The target is desulfoferrodoxin from Clostridium.

Target sequence: MNNDLSIYVSKNSGTAVLLLQGNGTDLTCGSEPMAKIVANTTDAAQEKHVPHITKNGNNIDVSVGSVEHPMTPEHFIEWIILVSGDRLEMAKLTPDMKPRAQFHNVTSGTVYAYCNLHSLWKADI

Starting nanobody, numbered sequentially along the chain: QVQLVESGGGLVQAGGSLRLSCAASGFLKNILALAWYRQAPGKEREWVAAIIIPFGEIRYADSVKGRFTISRDNAKNTVYLQMNSLKPEDTAVYYCNVEVEIENGDDIKYWGQGTQVTVSA

This is the structural model for those sequences.
Amino acid sequence: MNNDLSIYVSKNSGTAVLLLQGNGTDLTCGSEPMAKIVANTTDAAQEKHVPHITKNGNNIDVSVGSVEHPMTPEHFIEWIILVSGDRLEMAKLTPDMKPRAQFHNVTSGTVYAYCNLHSLWKADI
Amino acid sequence: QVQLVESGGGLVQAGGSLRLSCAASGFLKNILALAWYRQAPGKEREWVAAIIIPFGEIRYADSVKGRFTISRDNAKNTVYLQMNSLKPEDTAVYYCNVEVEIENGDDIKYWGQGTQVTVSA
């Protein structure tokens, strides 16, 4: 089962896109090539960034991370995405929220979280 | 040790303008974000504006969009807040905030002592 999430980001603007289909090597933002970001590769506190997943019946509760990440306008978790088989589900977050999400009717998959300063992180269910 | 010093506050009539400055002394390395916060009497400190360094993204609180402009001068190690069309509800102590990355991937925030802005009707 392929639970990959292809996110490309503009280095200069932080513009992010999810590549739904195709090859992202030709993506640009203005004149700048966009770069695919790779989960779990940033040198930052893993306990604050790797999604912490708890099973709750047929649902999952996600917090980012096992130690709660900051949620300030300049430093926060922007979104949490579940990829599970043929399904993708996004919790878009704002700084006035907790870095948490609940996803329903999920038994397997990969959860991704994006920090505006420390990039992409993932954990398998 | 890094110290942040705000200046430019004062008393101004509604509709007026002020420009706040925040100068950093000491060594600043690996800056992640530059921000302004404010605190009115009896209220919690609230965020006003930020520059997010990795991508240069600038964000504003809804209450100040179109009236306030955050900027920086890297050569002078200074961040600014231009405040136009001031309203009595903008009355607060304004704080400069700088977030830096330290060893081991942790972050630290430095705060200034604040500068008073008072907007009279």

All structures and outcomes here are computed predictions, not experimental measurements.

In the first round, Glu99Trp in the binder's CDR3 is predicted to shift binding unfavorably. Glu99 hydrogen-bonds to target His75 and rests against it, although it also sits near the like-charged target Glu74. With tryptophan, the complex cannot be modelled reliably. The lost hydrogen bond and the added bulk are both plausible causes, and the starting design remains the incumbent.

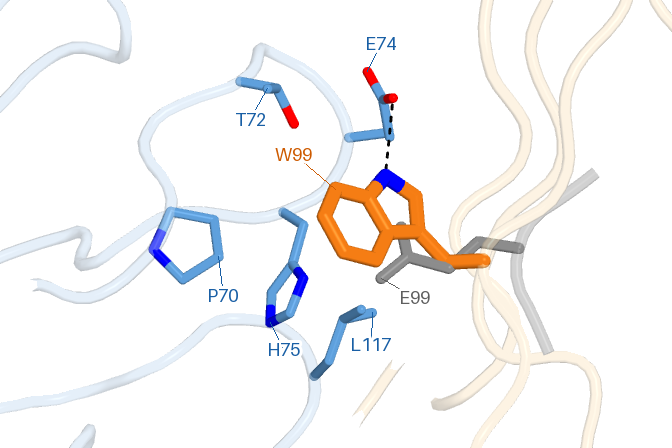
Glu99Trp near target Glu74 and His75, with the old side chain in gray, the new one in orange and target residues in blue. Here and below, any dashes link polar atoms that lie close in one sampled model; some don't hold up in repeat predictions, and the text doesn't count them.

With Phe55Tyr + Glu57Arg, both in CDR2, the binder is expected to bind more tightly. Tyrosine keeps the phenylalanine's contacts with target Val9, Lys11, Ser13 and Gly14 and adds Ser10. Glu57 had no lasting partner, whereas arginine forms a salt bridge with target Glu78. Either change could be responsible, and both are carried into the new incumbent.

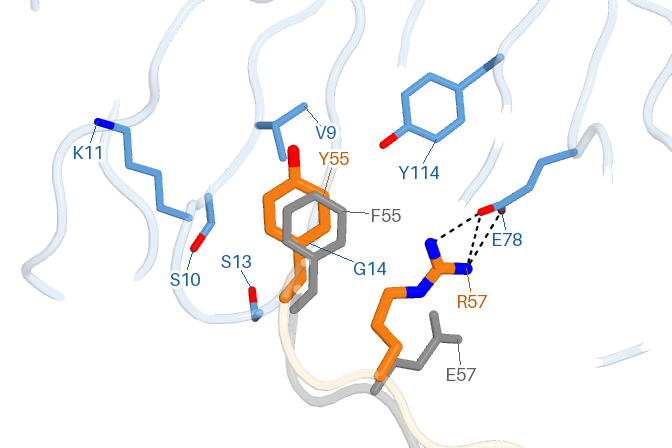
Phe55Tyr + Glu57Arg, with target Val9, Ser10, Lys11, Ser13, Gly14 and Glu78.

Glu99Val appears detrimental to predicted binding. Valine touches target Glu74 without repelling it, but cannot hydrogen-bond to target His75, and binder Tyr55 slips off target Ser10 and Ser13. Since a large and a small hydrophobic residue both fare worse here, the polar link to His75 seems worth the nearby like charge. Glu99 stays.

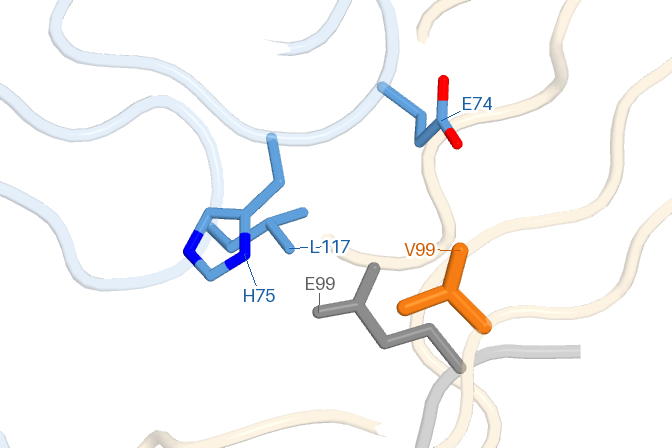
Glu99Val beside target Glu74 and His75.

Ala33His, when placed in the incumbent's CDR1, shifts predicted binding sharply for the worse. The alanine's methyl group lies directly against target Glu74, and with histidine no dependable binding mode emerges. There may simply be no room for a ring, so the substitution is dropped.

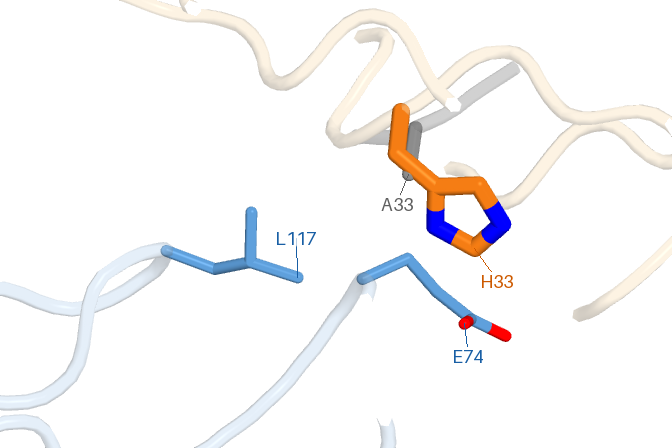
Ala33His beside target Glu74 and Leu117.

With Ala33Tyr + Pro54Tyr, the binder is expected to bind far less tightly. Two compact residues, Ala33 against target Glu74 and CDR2's Pro54 against target Leu117, become large aromatics, and the model cannot settle on a complex. Crowding at position 33 would fit the histidine result, though Tyr54 may contribute. Neither is kept.

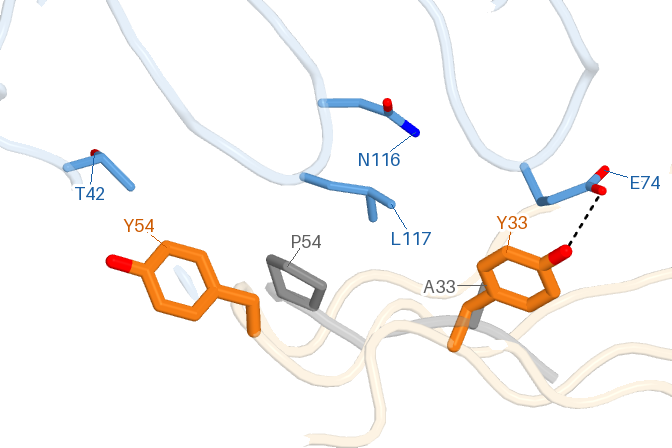
Ala33Tyr + Pro54Tyr, with target Glu74, Asn116 and Leu117.

Ala50Lys + Ile52Leu, in CDR2, appears strongly detrimental to predicted binding. In the incumbent, Ala50 grazes target Glu74 and Ile52 leans on it. A lysine could in principle pair with that acid, but the variant has no trustworthy placement on the target. The long lysine may not fit, or leucine's different branching may matter. The incumbent stands.

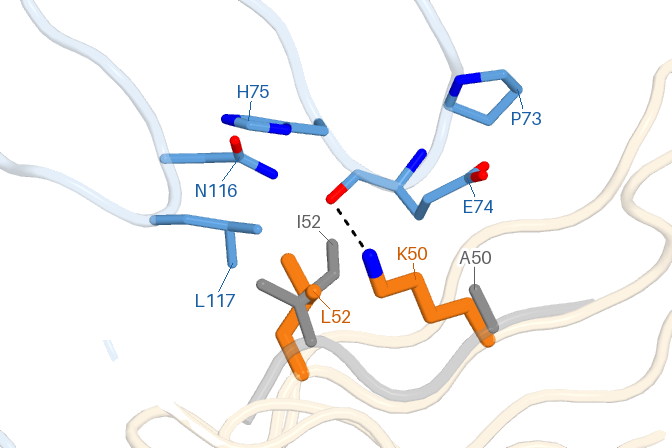
Ala50Lys + Ile52Leu, with target Pro73, Glu74, Asn116 and Leu117.

Asn97Arg + Asp107Val, in CDR3, moves predicted binding in an unfavorable direction. Asn97 hardly reached target Glu74, and arginine now forms a salt bridge with it, but binder Lys109 loses its own bridge to the same residue. Meanwhile, valine gives up Asp107's hydrogen bond to target His75 and only brushes it and target His118. In effect, one salt bridge replaces another while a hydrogen bond disappears, which may explain the decline. The pair is set aside.

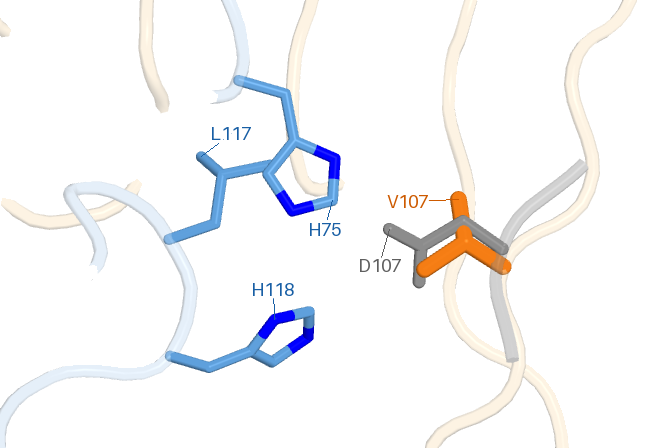
Asp107Val near target His75, Leu117 and His118.

With Tyr55Lys + Asp107Asn, the binder is expected to bind much more weakly, and its position on the target becomes uncertain. Tyr55 covers the target's stretch from Val9 to Gly14, a broad contact that a thin, flexible lysine is unlikely to reproduce. Asparagine also removes the charge from the side chain that bonds to target His75. The two effects cannot be separated, and neither substitution goes forward.

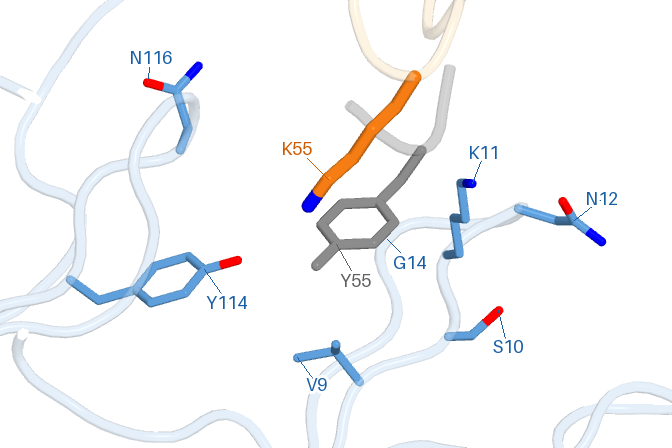
Tyr55Lys near target Val9, Ser10, Lys11 and Gly14.

Ala50Asp + Ile52Val appears highly detrimental in the prediction, which yields no reliable complex. Aspartate would put a negative charge next to target Glu74, while valine shortens the side chain that lay against it. Both charges tried at position 50 have now fared badly, hinting at limited space, but each came with a change at 52. The incumbent is unchanged.

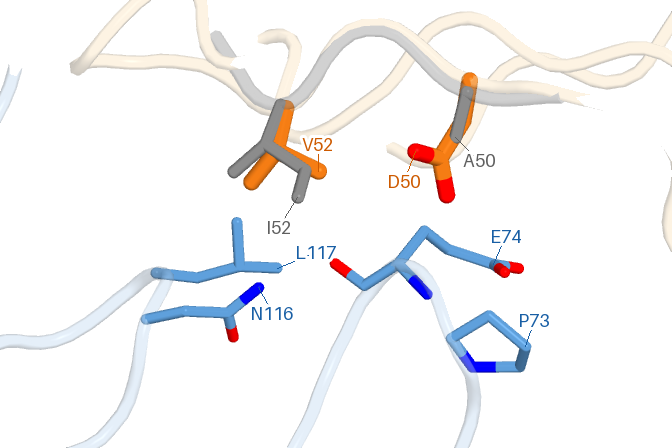
Ala50Asp + Ile52Val laid onto the earlier design's pose, with target Pro73, Glu74, Asn116 and Leu117.

Leu32Met + Lys109Ser leaves predicted binding about where it was. In CDR1, methionine takes over leucine's hydrophobic contact with target Leu117. Serine abandons Lys109's salt bridge to target Glu74, while binder Asp107 settles closer against target His75. That bridge may be dispensable, or the other changes may offset its loss. With no clear gain, the incumbent keeps Leu32 and Lys109.

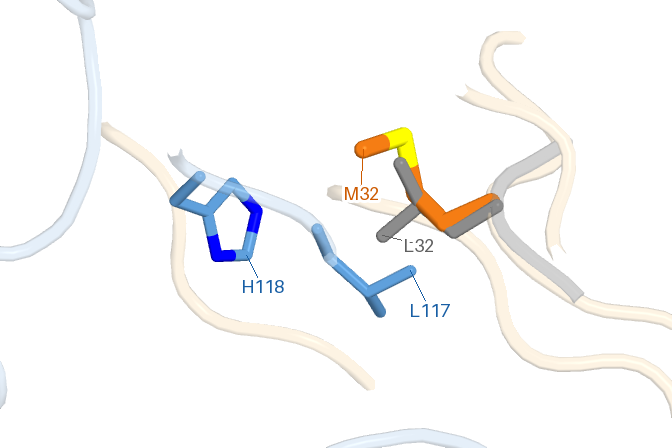
Leu32Met beside target Leu117 and His118.

With Leu32Tyr, the binder is expected to bind far less tightly. Leucine sits against target Leu117, and tyrosine leaves the model without a convincing arrangement of the two proteins. Given that methionine was tolerated, this spot probably accepts a pliable aliphatic chain more readily than a wide, rigid ring. Leu32 is retained.

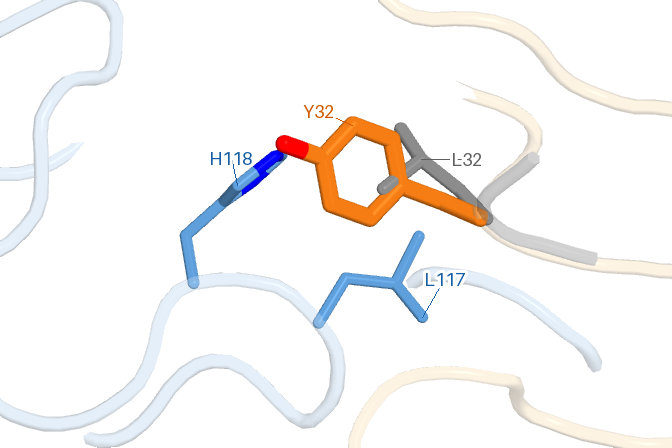
Leu32Tyr beside target Leu117 and His118.

Ile52Glu appears strongly beneficial to predicted binding. Isoleucine offered only a greasy surface to target Glu74. Glutamate instead hydrogen-bonds to target Asn116 and lies along both it and Leu117, despite the like charge of target Glu78 nearby.

Other contacts rearrange too. Binder Leu32 moves from target Leu117 to His118, and binder Tyr55 trades its packing against target Ser10 and Ser13 for backbone-to-backbone hydrogen bonds with Ser13 and Gly14. A polar anchor at 52 seems to seat the whole of CDR2 better, and this variant becomes the incumbent.

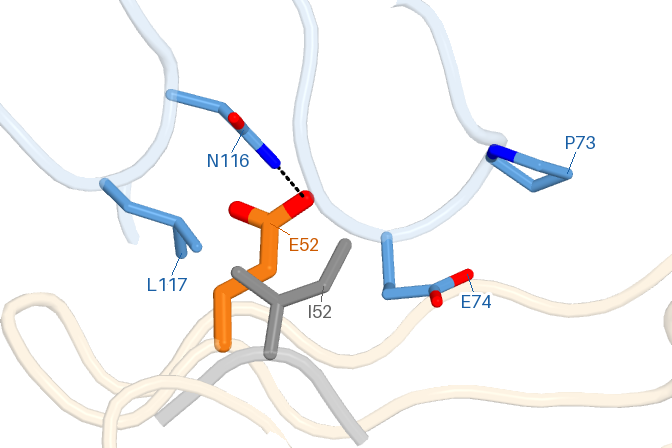
Ile52Glu with target Glu74, Asn116 and Leu117.

Glu52Arg + Gly105Thr is predicted to shift binding very unfavorably, leaving no well-defined complex. Arginine might seem a natural partner for target Glu78, but it is longer than glutamate and cannot accept a hydrogen bond from target Asn116. Threonine also restricts the CDR3 backbone where Gly105 skims target Ala45. Either could be the cause, and both are discarded.

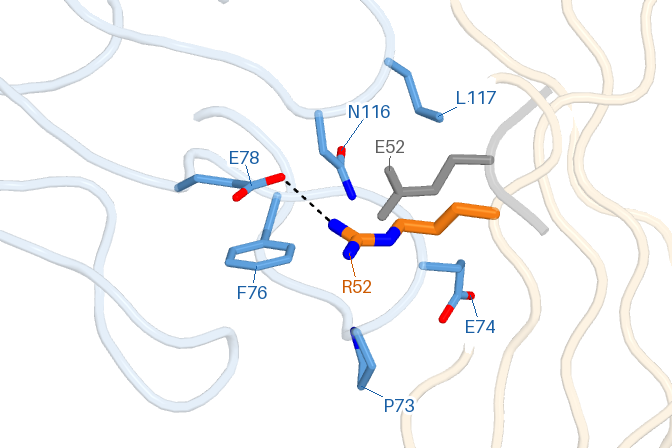
Glu52Arg with target Glu74, Glu78, Asn116 and Leu117.

With Glu52Gly, the binder is expected to bind much less tightly. Glycine loses the hydrogen bond to target Asn116 and keeps only a faint touch on target Leu117, to which binder Leu32 returns. Removing the like charge near target Glu78 evidently does not make up for this. Because the substitution comes alone, it is good evidence that the glutamate side chain matters, and Glu52 stays.

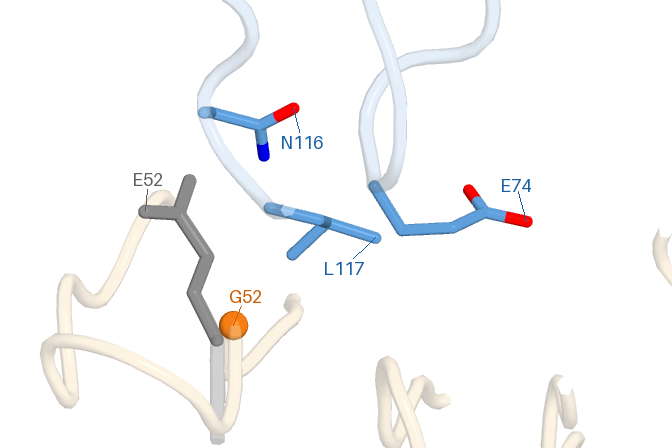
Glu52Gly with target Glu74, Asn116 and Leu117.

Arg59Trp + Glu101Lys appears severely detrimental to predicted binding. In CDR2, Arg59 hydrogen-bonds to the backbone of target Pro73 and lies against target Phe76, whereas tryptophan scarcely meets Pro73. In CDR3, lysine exchanges Glu101's hydrogen bond to target His118 for a salt bridge and a backbone hydrogen bond with target Asp43.

Binder Tyr55 gains some packing but loses its backbone bond to target Ser13, and binder Glu52 no longer nestles against target Asn116 and Leu117. The new salt bridge apparently cannot repay these scattered losses, so the incumbent holds.

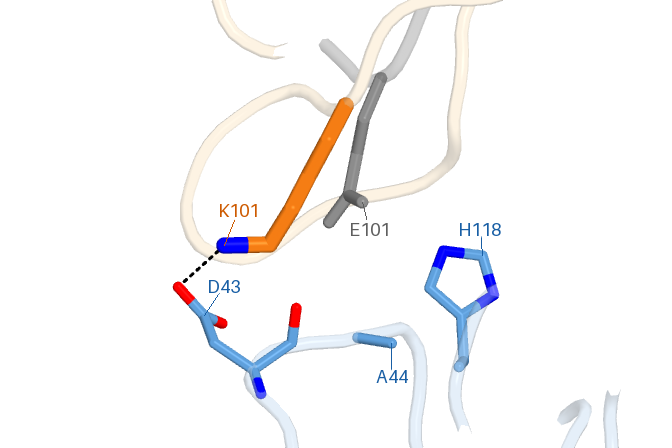
Glu101Lys with target Asp43, Ala44 and His118.

Pro54Leu + Glu101Gln, when placed in the incumbent, shifts predicted binding favorably. Proline contacted target Leu117, while leucine reaches target His118. Glutamine, which can both donate and accept hydrogen bonds, keeps the one to His118 and adds another to the backbone of target Asp43. Binder Ala33 shifts from target Glu74 to Leu117, binder Tyr55 picks up target Ile37, and binder Asp107 loses its bond to target His75. The credit cannot be divided, and both substitutions are kept.

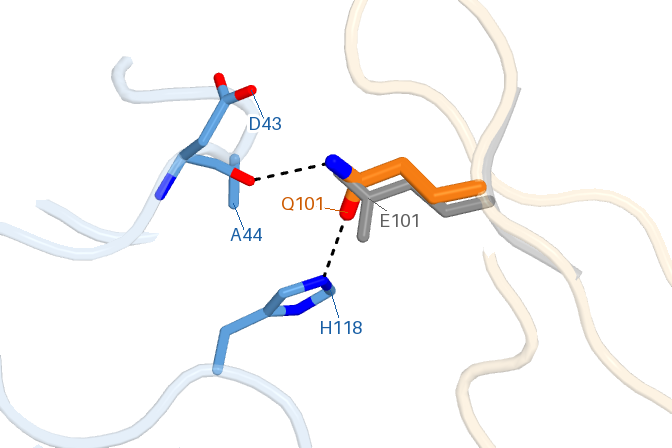
Glu101Gln with target Asp43, Ala44 and His118.

The best design overall carries Ile52Glu + Pro54Leu + Phe55Tyr + Glu57Arg + Glu101Gln. It has a confidently modelled interface and is predicted to bind far better than the starting nanobody.

Final sequence: QVQLVESGGGLVQAGGSLRLSCAASGFLKNILALAWYRQAPGKEREWVAAIEILYGRIRYADSVKGRFTISRDNAKNTVYLQMNSLKPEDTAVYYCNVEVQIENGDDIKYWGQGTQVTVSA

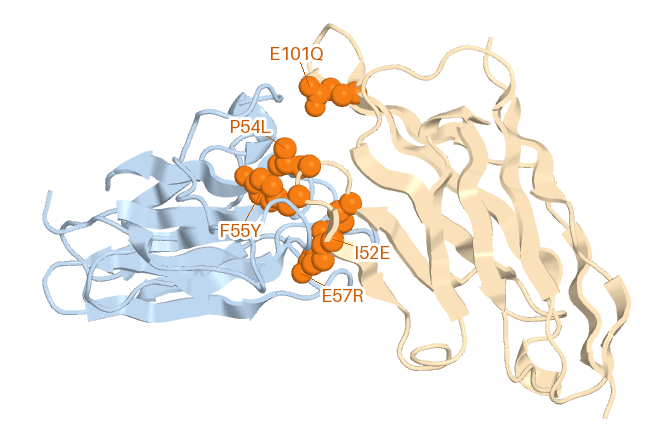
The whole final complex, with the target in pale blue, the binder in pale orange and side chains that differ from the start as orange spheres.

Against this target, the predictions favor a binder anchored through CDR2. The clearest preference is glutamate at binder position 52, bonded to target Asn116. Tyrosine at 55 covers target Val9, Lys11 and Ile37 and hydrogen-bonds to target Ser13, Gly14 and Ser119. Arginines at 57 and 59 meet the target's Glu78 and its Pro73 backbone. Around target Leu117 and His118, modest aliphatic residues fit well: leucine at 32 and 54, and alanine at 33.

In CDR3, the predictions favor hydrogen bonding, with glutamate at 99 for target His75 and glutamine at 101 for target His118 and Asp43. Binder Asp106 and Lys109 add salt bridges to target Lys48 and Glu74, while the binder's framework Tyr37 and Trp47 hold target Glu74 and Pro73.

The models disfavor rings at 32 and 33, hydrophobic replacements at 99 and removal of the side chain at 52. Charges at 50 and lysine at 55 are also suspect, though they were only tried in pairs. Charge alone is a poor guide here, since helpful glutamates sit near target acids and a new salt bridge does not reliably make up for lost hydrogen bonds.